Substitutions in a Nanobody Against an Oxygenase Ferredoxin

The target was the ferredoxin subunit of a non-heme iron oxygenase from Pseudomonadota. Its site spanned strands, loops and short helices, mixing acidic side chains with nonpolar patches.

Target sequence: MPDLTDGSWHDLAAADDVPDGDVVGRVADGTEVALYRIGDEVFATDALCTHGNANLCGGFVEPDGSIECPLHQGRFDIRSGKALCEPLEHDLRVHAVRLEGGRVLVRLHPG

Starting nanobody: QVQLVESGGGLVQAGGSLRLSCVVSGSISASSAFGWYRQAPGKQRELVAAIKLDGRTYYVDSVKGRFTISKDNAKKTVYLQMNSLKPEDTADYFCNLKWFFFWGFSVWGQGTQVTVSS

Backbone model:
Amino acid sequence: MPDLTDGSWHDLAAADDVPDGDVVGRVADGTEVALYRIGDEVFATDALCTHGNANLCGGFVEPDGSIECPLHQGRFDIRSGKALCEPLEHDLRVHAVRLEGGRVLVRLHPG
Amino acid sequence: QVQLVESGGGLVQAGGSLRLSCVVSGSISASSAFGWYRQAPGKQRELVAAIKLDGRTYYVDSVKGRFTISKDNAKKTVYLQMNSLKPEDTADYFCNLKWFFFWGFSVWGQGTQVTVSS
Repeated sequence: MPDLTDGSWHDLAAADDVPDGDVVGRVADGTEVALYRIGDEVFATDALCTHGNANLCGGFVEPDGSIECPLHQGRFDIRSGKALCEPLEHDLRVHAVRLEGGRVLVRLHPG
Repeated sequence: QVQLVESGGGLVQAGGSLRLSCVVSGSISASSAFGWYRQAPGKQRELVAAIKLDGRTYYVDSVKGRFTISKDNAKKTVYLQMNSLKPEDTADYFCNLKWFFFWGFSVWGQGTQVTVSS
């Protein structure tokens, strides 16, 4: 049970609603967050590709733990947010994730 | 608004084949990605096969060489051809449509049951 009731943690999904190998979009404080499932772990980044208008939730988790932008094929490491392709100039913001009581809790990166 | 309806599931003997269909009602963008997922009792839903935005296909290792995902834009239908079926393929199969503009919208169908008897 989250004891953080100050609004810093957002309850965004049931863990079962994020399938293995998938990316699911949710909104917290006006920010769309991509939730990724890799086995028993869930990760979170900003949903929008740093290169443009594409939503990463239109993609899939790649076998190497990356996410490919569905429009521009730029790739990011899901765990770290690091841009993996030279044309990409900026990393994704990674948000903190807790799995508690079957829920996915996310704390947005401050900036 | 978009709705997805799966069909083509049923009971089949091991080694047999089924073709699942996912009919899309409403407007679809040529820039949409599609996935087939499955969920066996007591297990989490898992991706099985996908058509990425650029048309490339993806398959999990357990189905490679046996399953083929395809689409027919004129019929607004996405297919999963399942050959050489095994009892471990028994599951509810779900179609998913993803958009890449806006809000991470995706749409799920209701599912169709596939049962493979030994």

The structures and binding effects described here, however plausible, are only predictions. Numbering is sequential along each chain and follows no antibody scheme. Substituted positions always belong to the binder, and the parent sequence is the best design at the start of each trial.

1. The substitutions were K to R at position 52, L to P at 53 and F to Y at 100. K52 had formed a salt bridge with target E62, L53 had touched target P70, and F100 had contacted target N55, P70 and L71. This set was predicted to underperform the parent sequence. No reliable pose emerged to explain why.

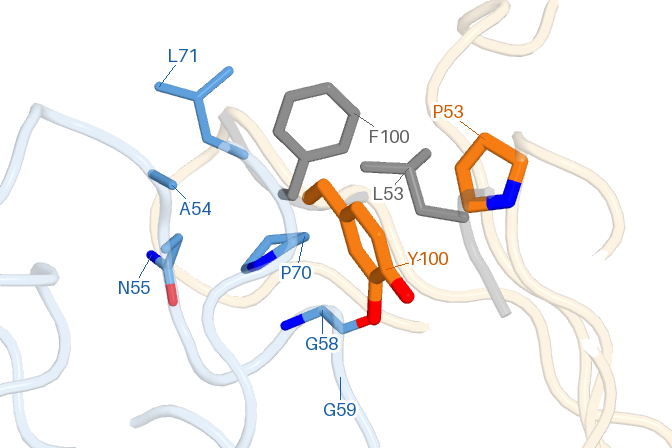
F to Y at position 100 and L to P at 53, with old side chains gray, new ones orange, and target residues including N55, P70 and L71 blue. These views use one predicted model apiece and draw its polar contacts as dashes; the discussion ignores those that don't recur across predictions.

2. Y to H at position 58 altered a CDR2 residue that lay against target P63. Predicted binding improved, and the substitution was kept. Histidine still touched P63 and also packed against and hydrogen-bonded to target E62, suggesting that a small polar ring suited this acidic neighbor.

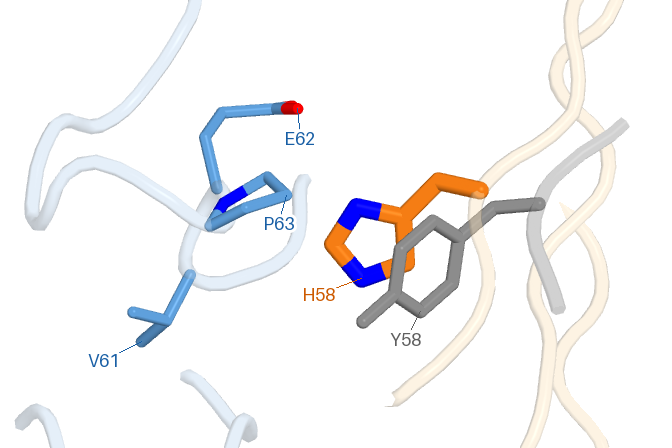
Y to H at position 58, beside target V61, E62 and P63.

3. K to R at position 52 was paired with F to S at 102. K52 had bridged target E62 and E68, while the F102 backbone had hydrogen-bonded to target N55. Next to the parent sequence, the variant was predicted to bind far worse. It could not be placed confidently, leaving the cause unresolved.

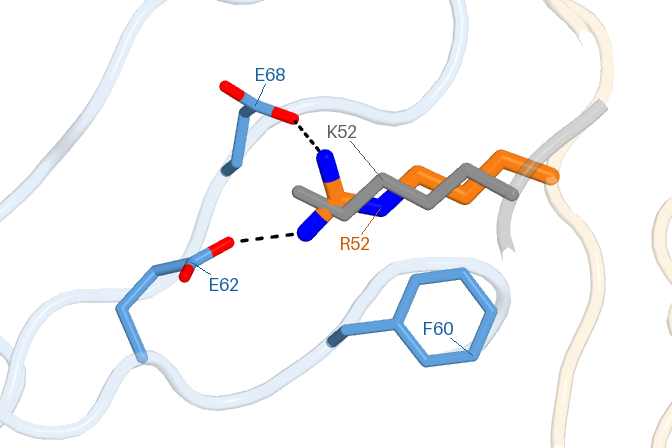
K to R at position 52, beside target F60, E62 and E68.

4. G to Y at position 35 accompanied G to N at 104. G35 had grazed target F60, and the G104 backbone had hydrogen-bonded to target E32. The modelled variant engaged the target far less strongly than the parent sequence did. Its pose was uncertain, though tyrosine may have crowded the space near F60.

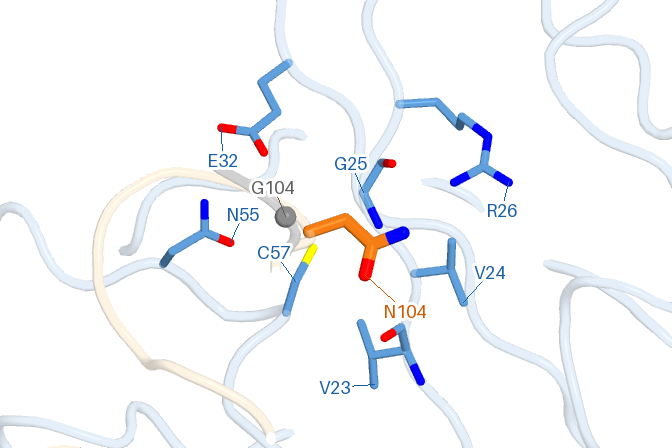
G to N at position 104, overlaid on the earlier design's pose, near target G25, E32 and C57.

5. CDR3 received G to T at position 104 and S to R at 106. G104 had bonded to target E32, whereas S106 had no steady partner. The pair was predicted to outperform the parent sequence and was carried forward. T104 rested on target C57, R106 formed a salt bridge with target D22, and binder K98 gained a hydrogen bond to the target G59 backbone. These additions apparently outweighed losses at target E32, N55 and P63.

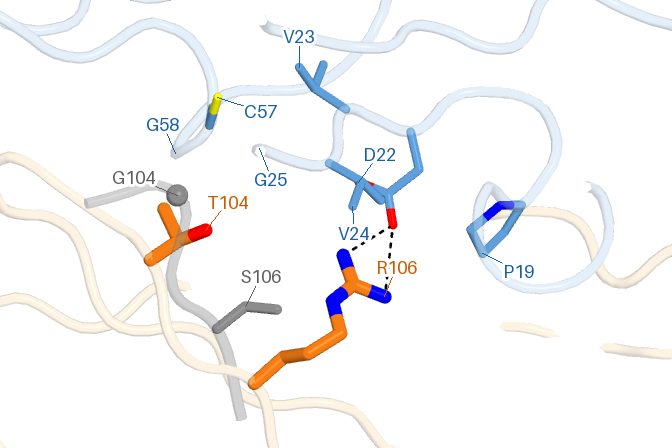
G to T at position 104 and S to R at 106, near target D22 and C57.

6. K to S at position 98 came with F to L at 101. K98 had paired with target D22, hydrogen-bonded to the target backbone at V23, C57 and G59, and packed against G58 and F60; F101 had only brushed target N55. Predicted binding became much worse. No dependable pose remained, plausibly because serine lacked lysine's reach and charge, although neither change was tested alone.

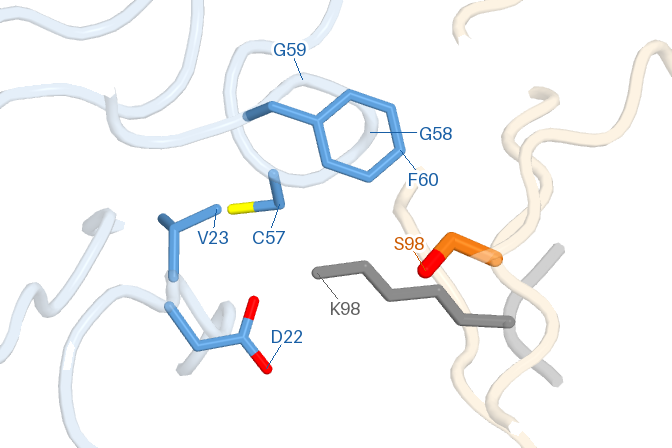
K to S at position 98, among target D22, V23, C57 and G59.

7. K to R at position 52 was made alone, replacing the lysine between target E62 and E68. Compared with the parent sequence, the variant was expected to bind far worse, and it had no trustworthy pose. Since the charge was preserved, arginine's larger, flatter tip probably fitted poorly. This substitution may also account for trial 3.

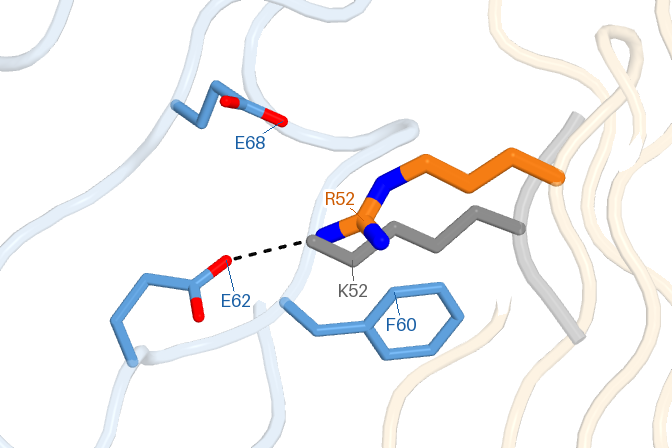
K to R at position 52, near target F60, E62 and E68.

8. This trial combined K to T at position 52, R to K at 56 and K to R at 98. The old residues had made salt bridges to the target: K52 with E62 and E68, R56 with E68, and K98 with D22. The variant was predicted to engage the target much less strongly than the parent sequence. No pose was reliable, and any of these pairings could have been disturbed.

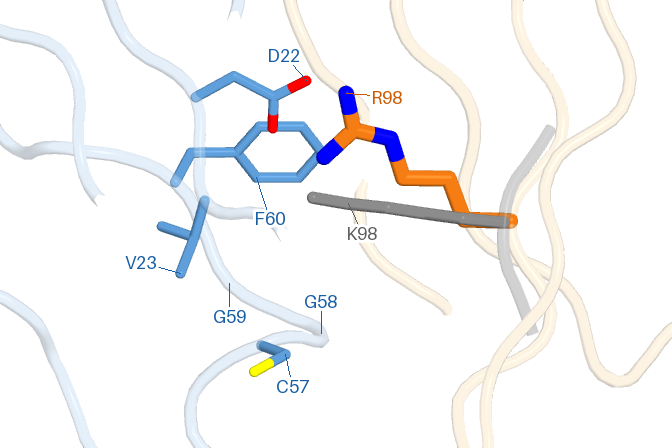
K to R at position 98, overlaid on the earlier design's pose, near target D22, C57 and F60.

9. A to S at position 50 joined R to L at 106. A50 had packed against target F60, and R106 had paired with target D22. In the prediction, this set greatly underperformed the parent sequence. S50 merely skimmed F60, binder L47 lost that ring, and L106 only grazed target V24. Both poorer packing and the missing charge may have contributed.

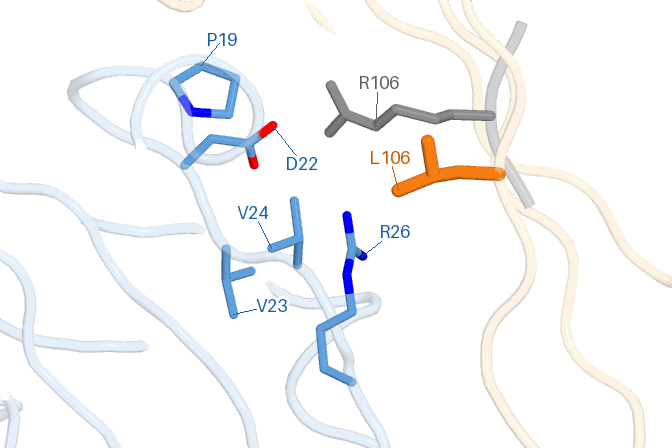
R to L at position 106, near target D22 and V24.

10. R to Q at position 106 changed only the arginine paired with target D22. Here, computed binding fell sharply. Glutamine made just a glancing contact with target V24, implying that a polar but neutral side chain could not replace the salt bridge.

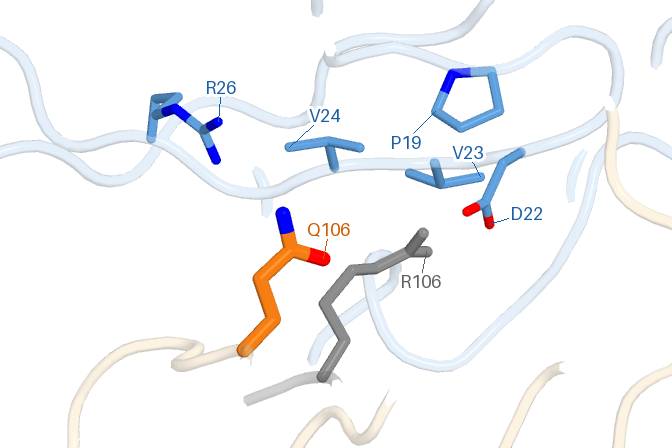
R to Q at position 106, near target D22 and V24.

11. T to S at position 104 removed a methyl group from a residue resting on target C57. Next to the parent sequence, the variant was predicted to bind worse. Serine kept that contact and added hydrogen bonds to target E32, so local contacts did not explain the decline. Farther away, binder Q44 and R45 lost contacts with target R37 and P19, perhaps reflecting a shifted pose.

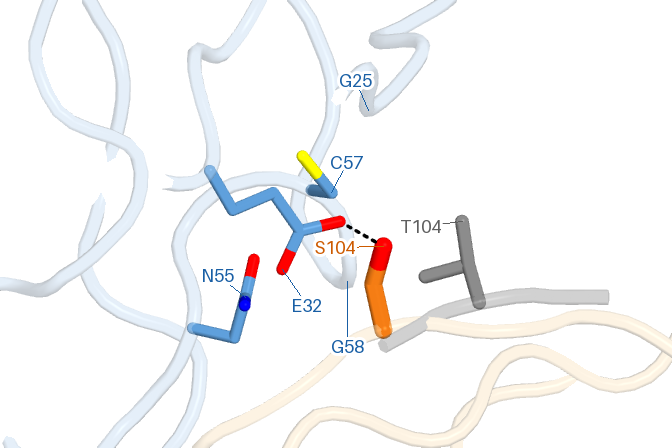
T to S at position 104, near target E32 and C57.

12. F to W at position 100 accompanied F to M at 101. F100 had lain against target G58 and P70, and F101 had brushed target N55. The modelled variant engaged the target far less strongly than the parent sequence did. Yet W100 additionally reached target A54 and L71, and M101 still brushed N55. The contacts left the loss unexplained.

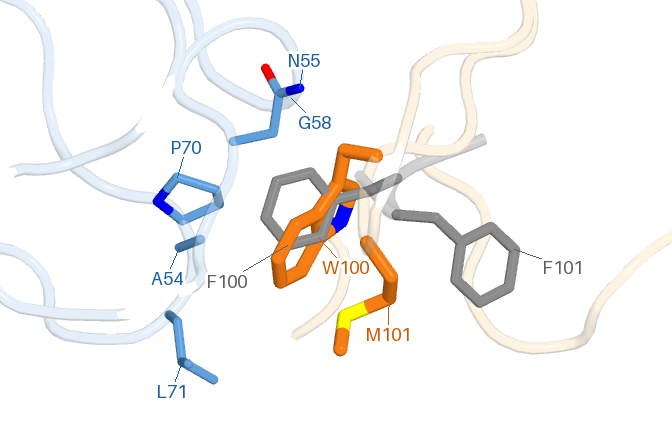
F to W at position 100 and F to M at 101, near target A54, N55, P70 and L71.

13. L to F at position 53 was combined with F to S at 102. L53 by then had no steady partner, while F102 contacted target N53 and N55. The pair was predicted to outperform the parent sequence and was retained. F53 packed against target G58 and P70, S102 made no lasting contact, and binder T104 and F105 reached target R26. The larger side chain at 53, a resettled CDR3, or both may have helped.

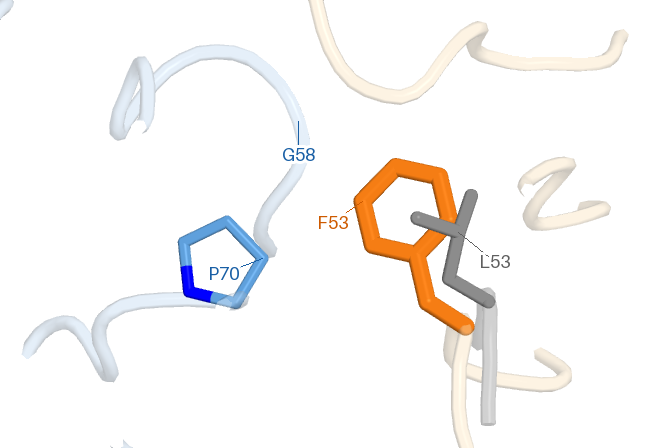
L to F at position 53, beside target G58 and P70.

14. W to A at position 103 replaced a residue that lightly touched target G25, E32 and N55. Predicted binding stayed about where it was, and the parent sequence was kept. A103 packed against E32 and formed a backbone hydrogen bond with G25, while binder F100 regained one with N55. These gains may have offset contacts lost elsewhere.

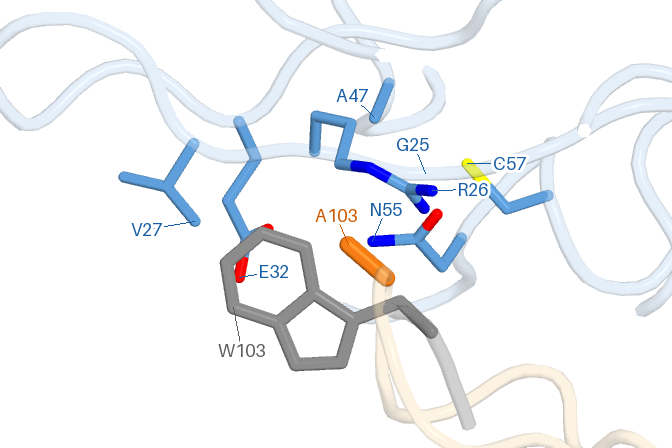
W to A at position 103, near target G25, E32 and N55.

15. S to F at position 102 came with W to G at 103. S102 had lacked a steady partner, and W103 had skimmed target G25, E32 and N55. Relative to the parent sequence, the variant was expected to bind worse. Neither new residue made firm contact, and binder T104 lost its hydrogen bond to target R26. Glycine may have loosened the loop, but its effect was not isolated.

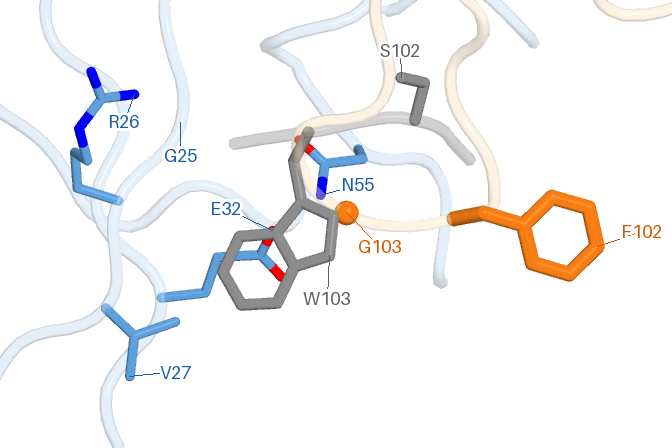
W to G at position 103 and S to F at 102, near target R26, E32 and N55.

16. The substitutions were A to I at position 33, T to I at 57 and F to Y at 100. A33 had touched target F60, F100 had touched target P70, and T57 had no steady contact. The variant was predicted to engage the target more strongly than the parent sequence, which it replaced. I33 covered target G58 and F60, while I57 remained without a partner. Y100 hydrogen-bonded to the target N55 backbone and packed against N55, P70 and L71. Fuller packing and the new bond were both plausible contributors.

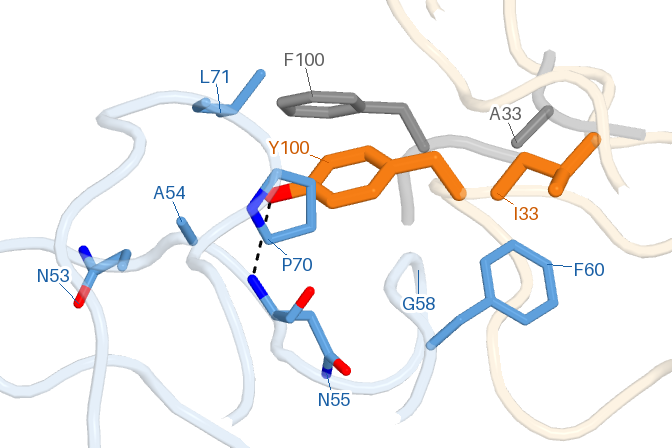
F to Y at position 100 and A to I at 33, near target N55, G58, F60 and P70.

17. R to P at position 56 replaced an arginine that paired with target E68 and leaned on target Q73. The variant was predicted to underperform the parent sequence by a wide margin. Proline made no steady contact, and binder K52 lost its bridge to target E62. Removing the charge and constraining the backbone probably unsettled CDR2.

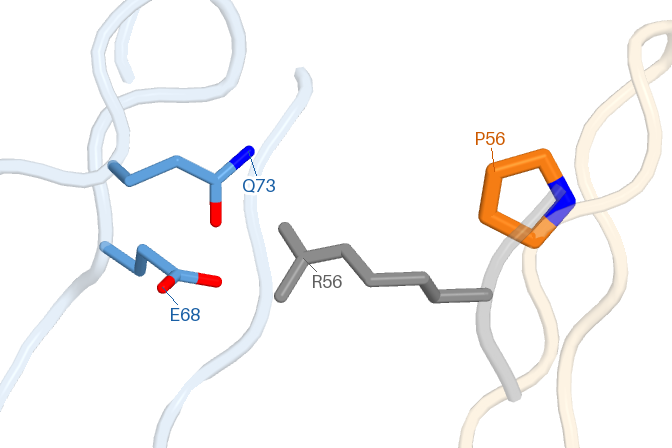
R to P at position 56, near target E68 and Q73.

18. Y to E at position 100 replaced the ring lying against target N55, P70 and L71. With this substitution, computed binding got worse. Glutamate found no stable partner, and binder I33 and L47 lost their packing against target F60. A carboxylate was probably ill suited to a largely nonpolar patch on an acidic target.

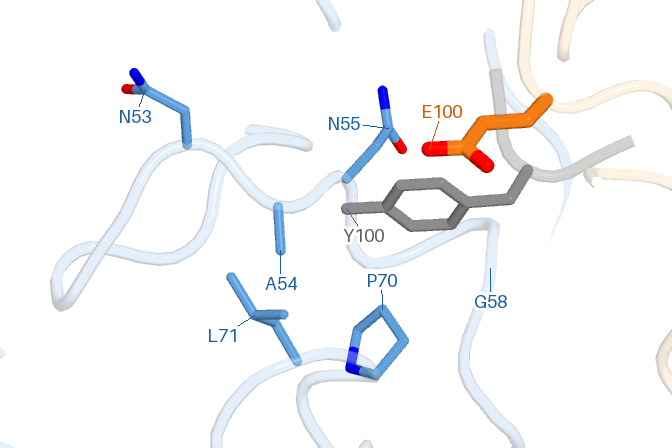
Y to E at position 100, near target N55, P70 and L71.

19. R to N at position 106 exchanged the arginine that bridged to target D22. Next to the parent sequence, the variant was predicted to bind far worse. It yielded no reliable pose, but the result agreed with those for leucine and glutamine, suggesting a need for arginine's charge and reach.

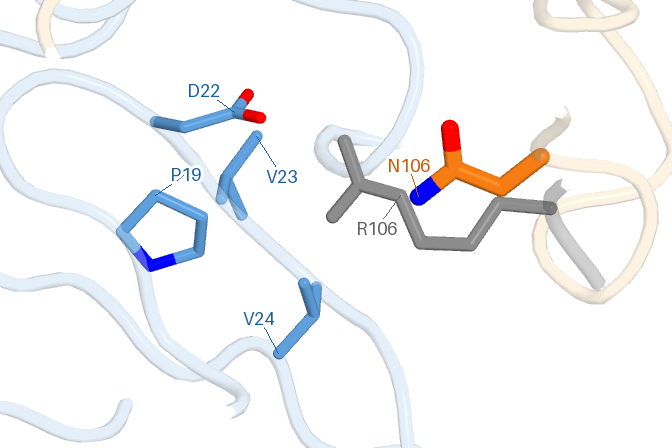
R to N at position 106, near target P19, D22 and V24.

The best design came from trial 16 and was predicted to bind far better than the starting nanobody. It carried I33, F53, I57, H58, Y100, S102, T104 and R106, accumulated in trials 2, 5, 13 and 16.

Final sequence: QVQLVESGGGLVQAGGSLRLSCVVSGSISASSIFGWYRQAPGKQRELVAAIKFDGRIHYVDSVKGRFTISKDNAKKTVYLQMNSLKPEDTADYFCNLKWYFSWTFRVWGQGTQVTVSS

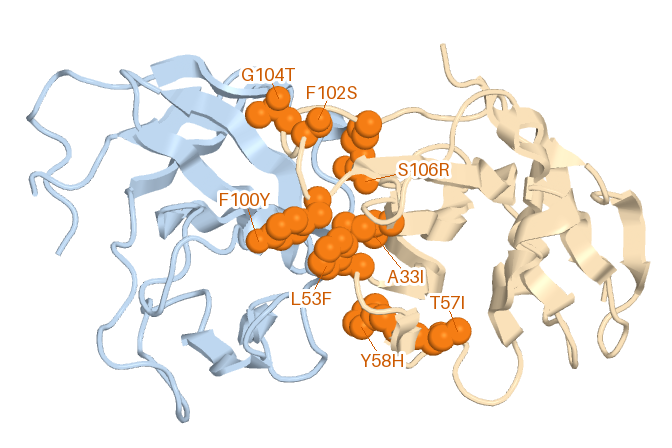
The final complex, with the target pale blue, the binder pale orange, and side chains that differ from the start as orange spheres.

The predictions favored positive side chains at two acidic parts of the target: binder K98 and R106 at target D22, and binder K52 and R56 at target E62 and E68. Shape mattered too, since arginine could not stand in for K52. Between these regions, binder I33, L47 and A50 supplied nonpolar packing around target F60, with binder H58 reaching target E62. The favored design also set aromatic F53 and Y100 against the target's P70 and L71 patch, and threonine was preferred to serine at 104. Position 103 tolerated alanine when tested.

The predictions argued against neutral residues at 106, proline at 56 and glutamate at 100. Combinations that replaced K98, or that introduced tyrosine at 35 or tryptophan at 100, were also disfavored, although those substitutions were never isolated.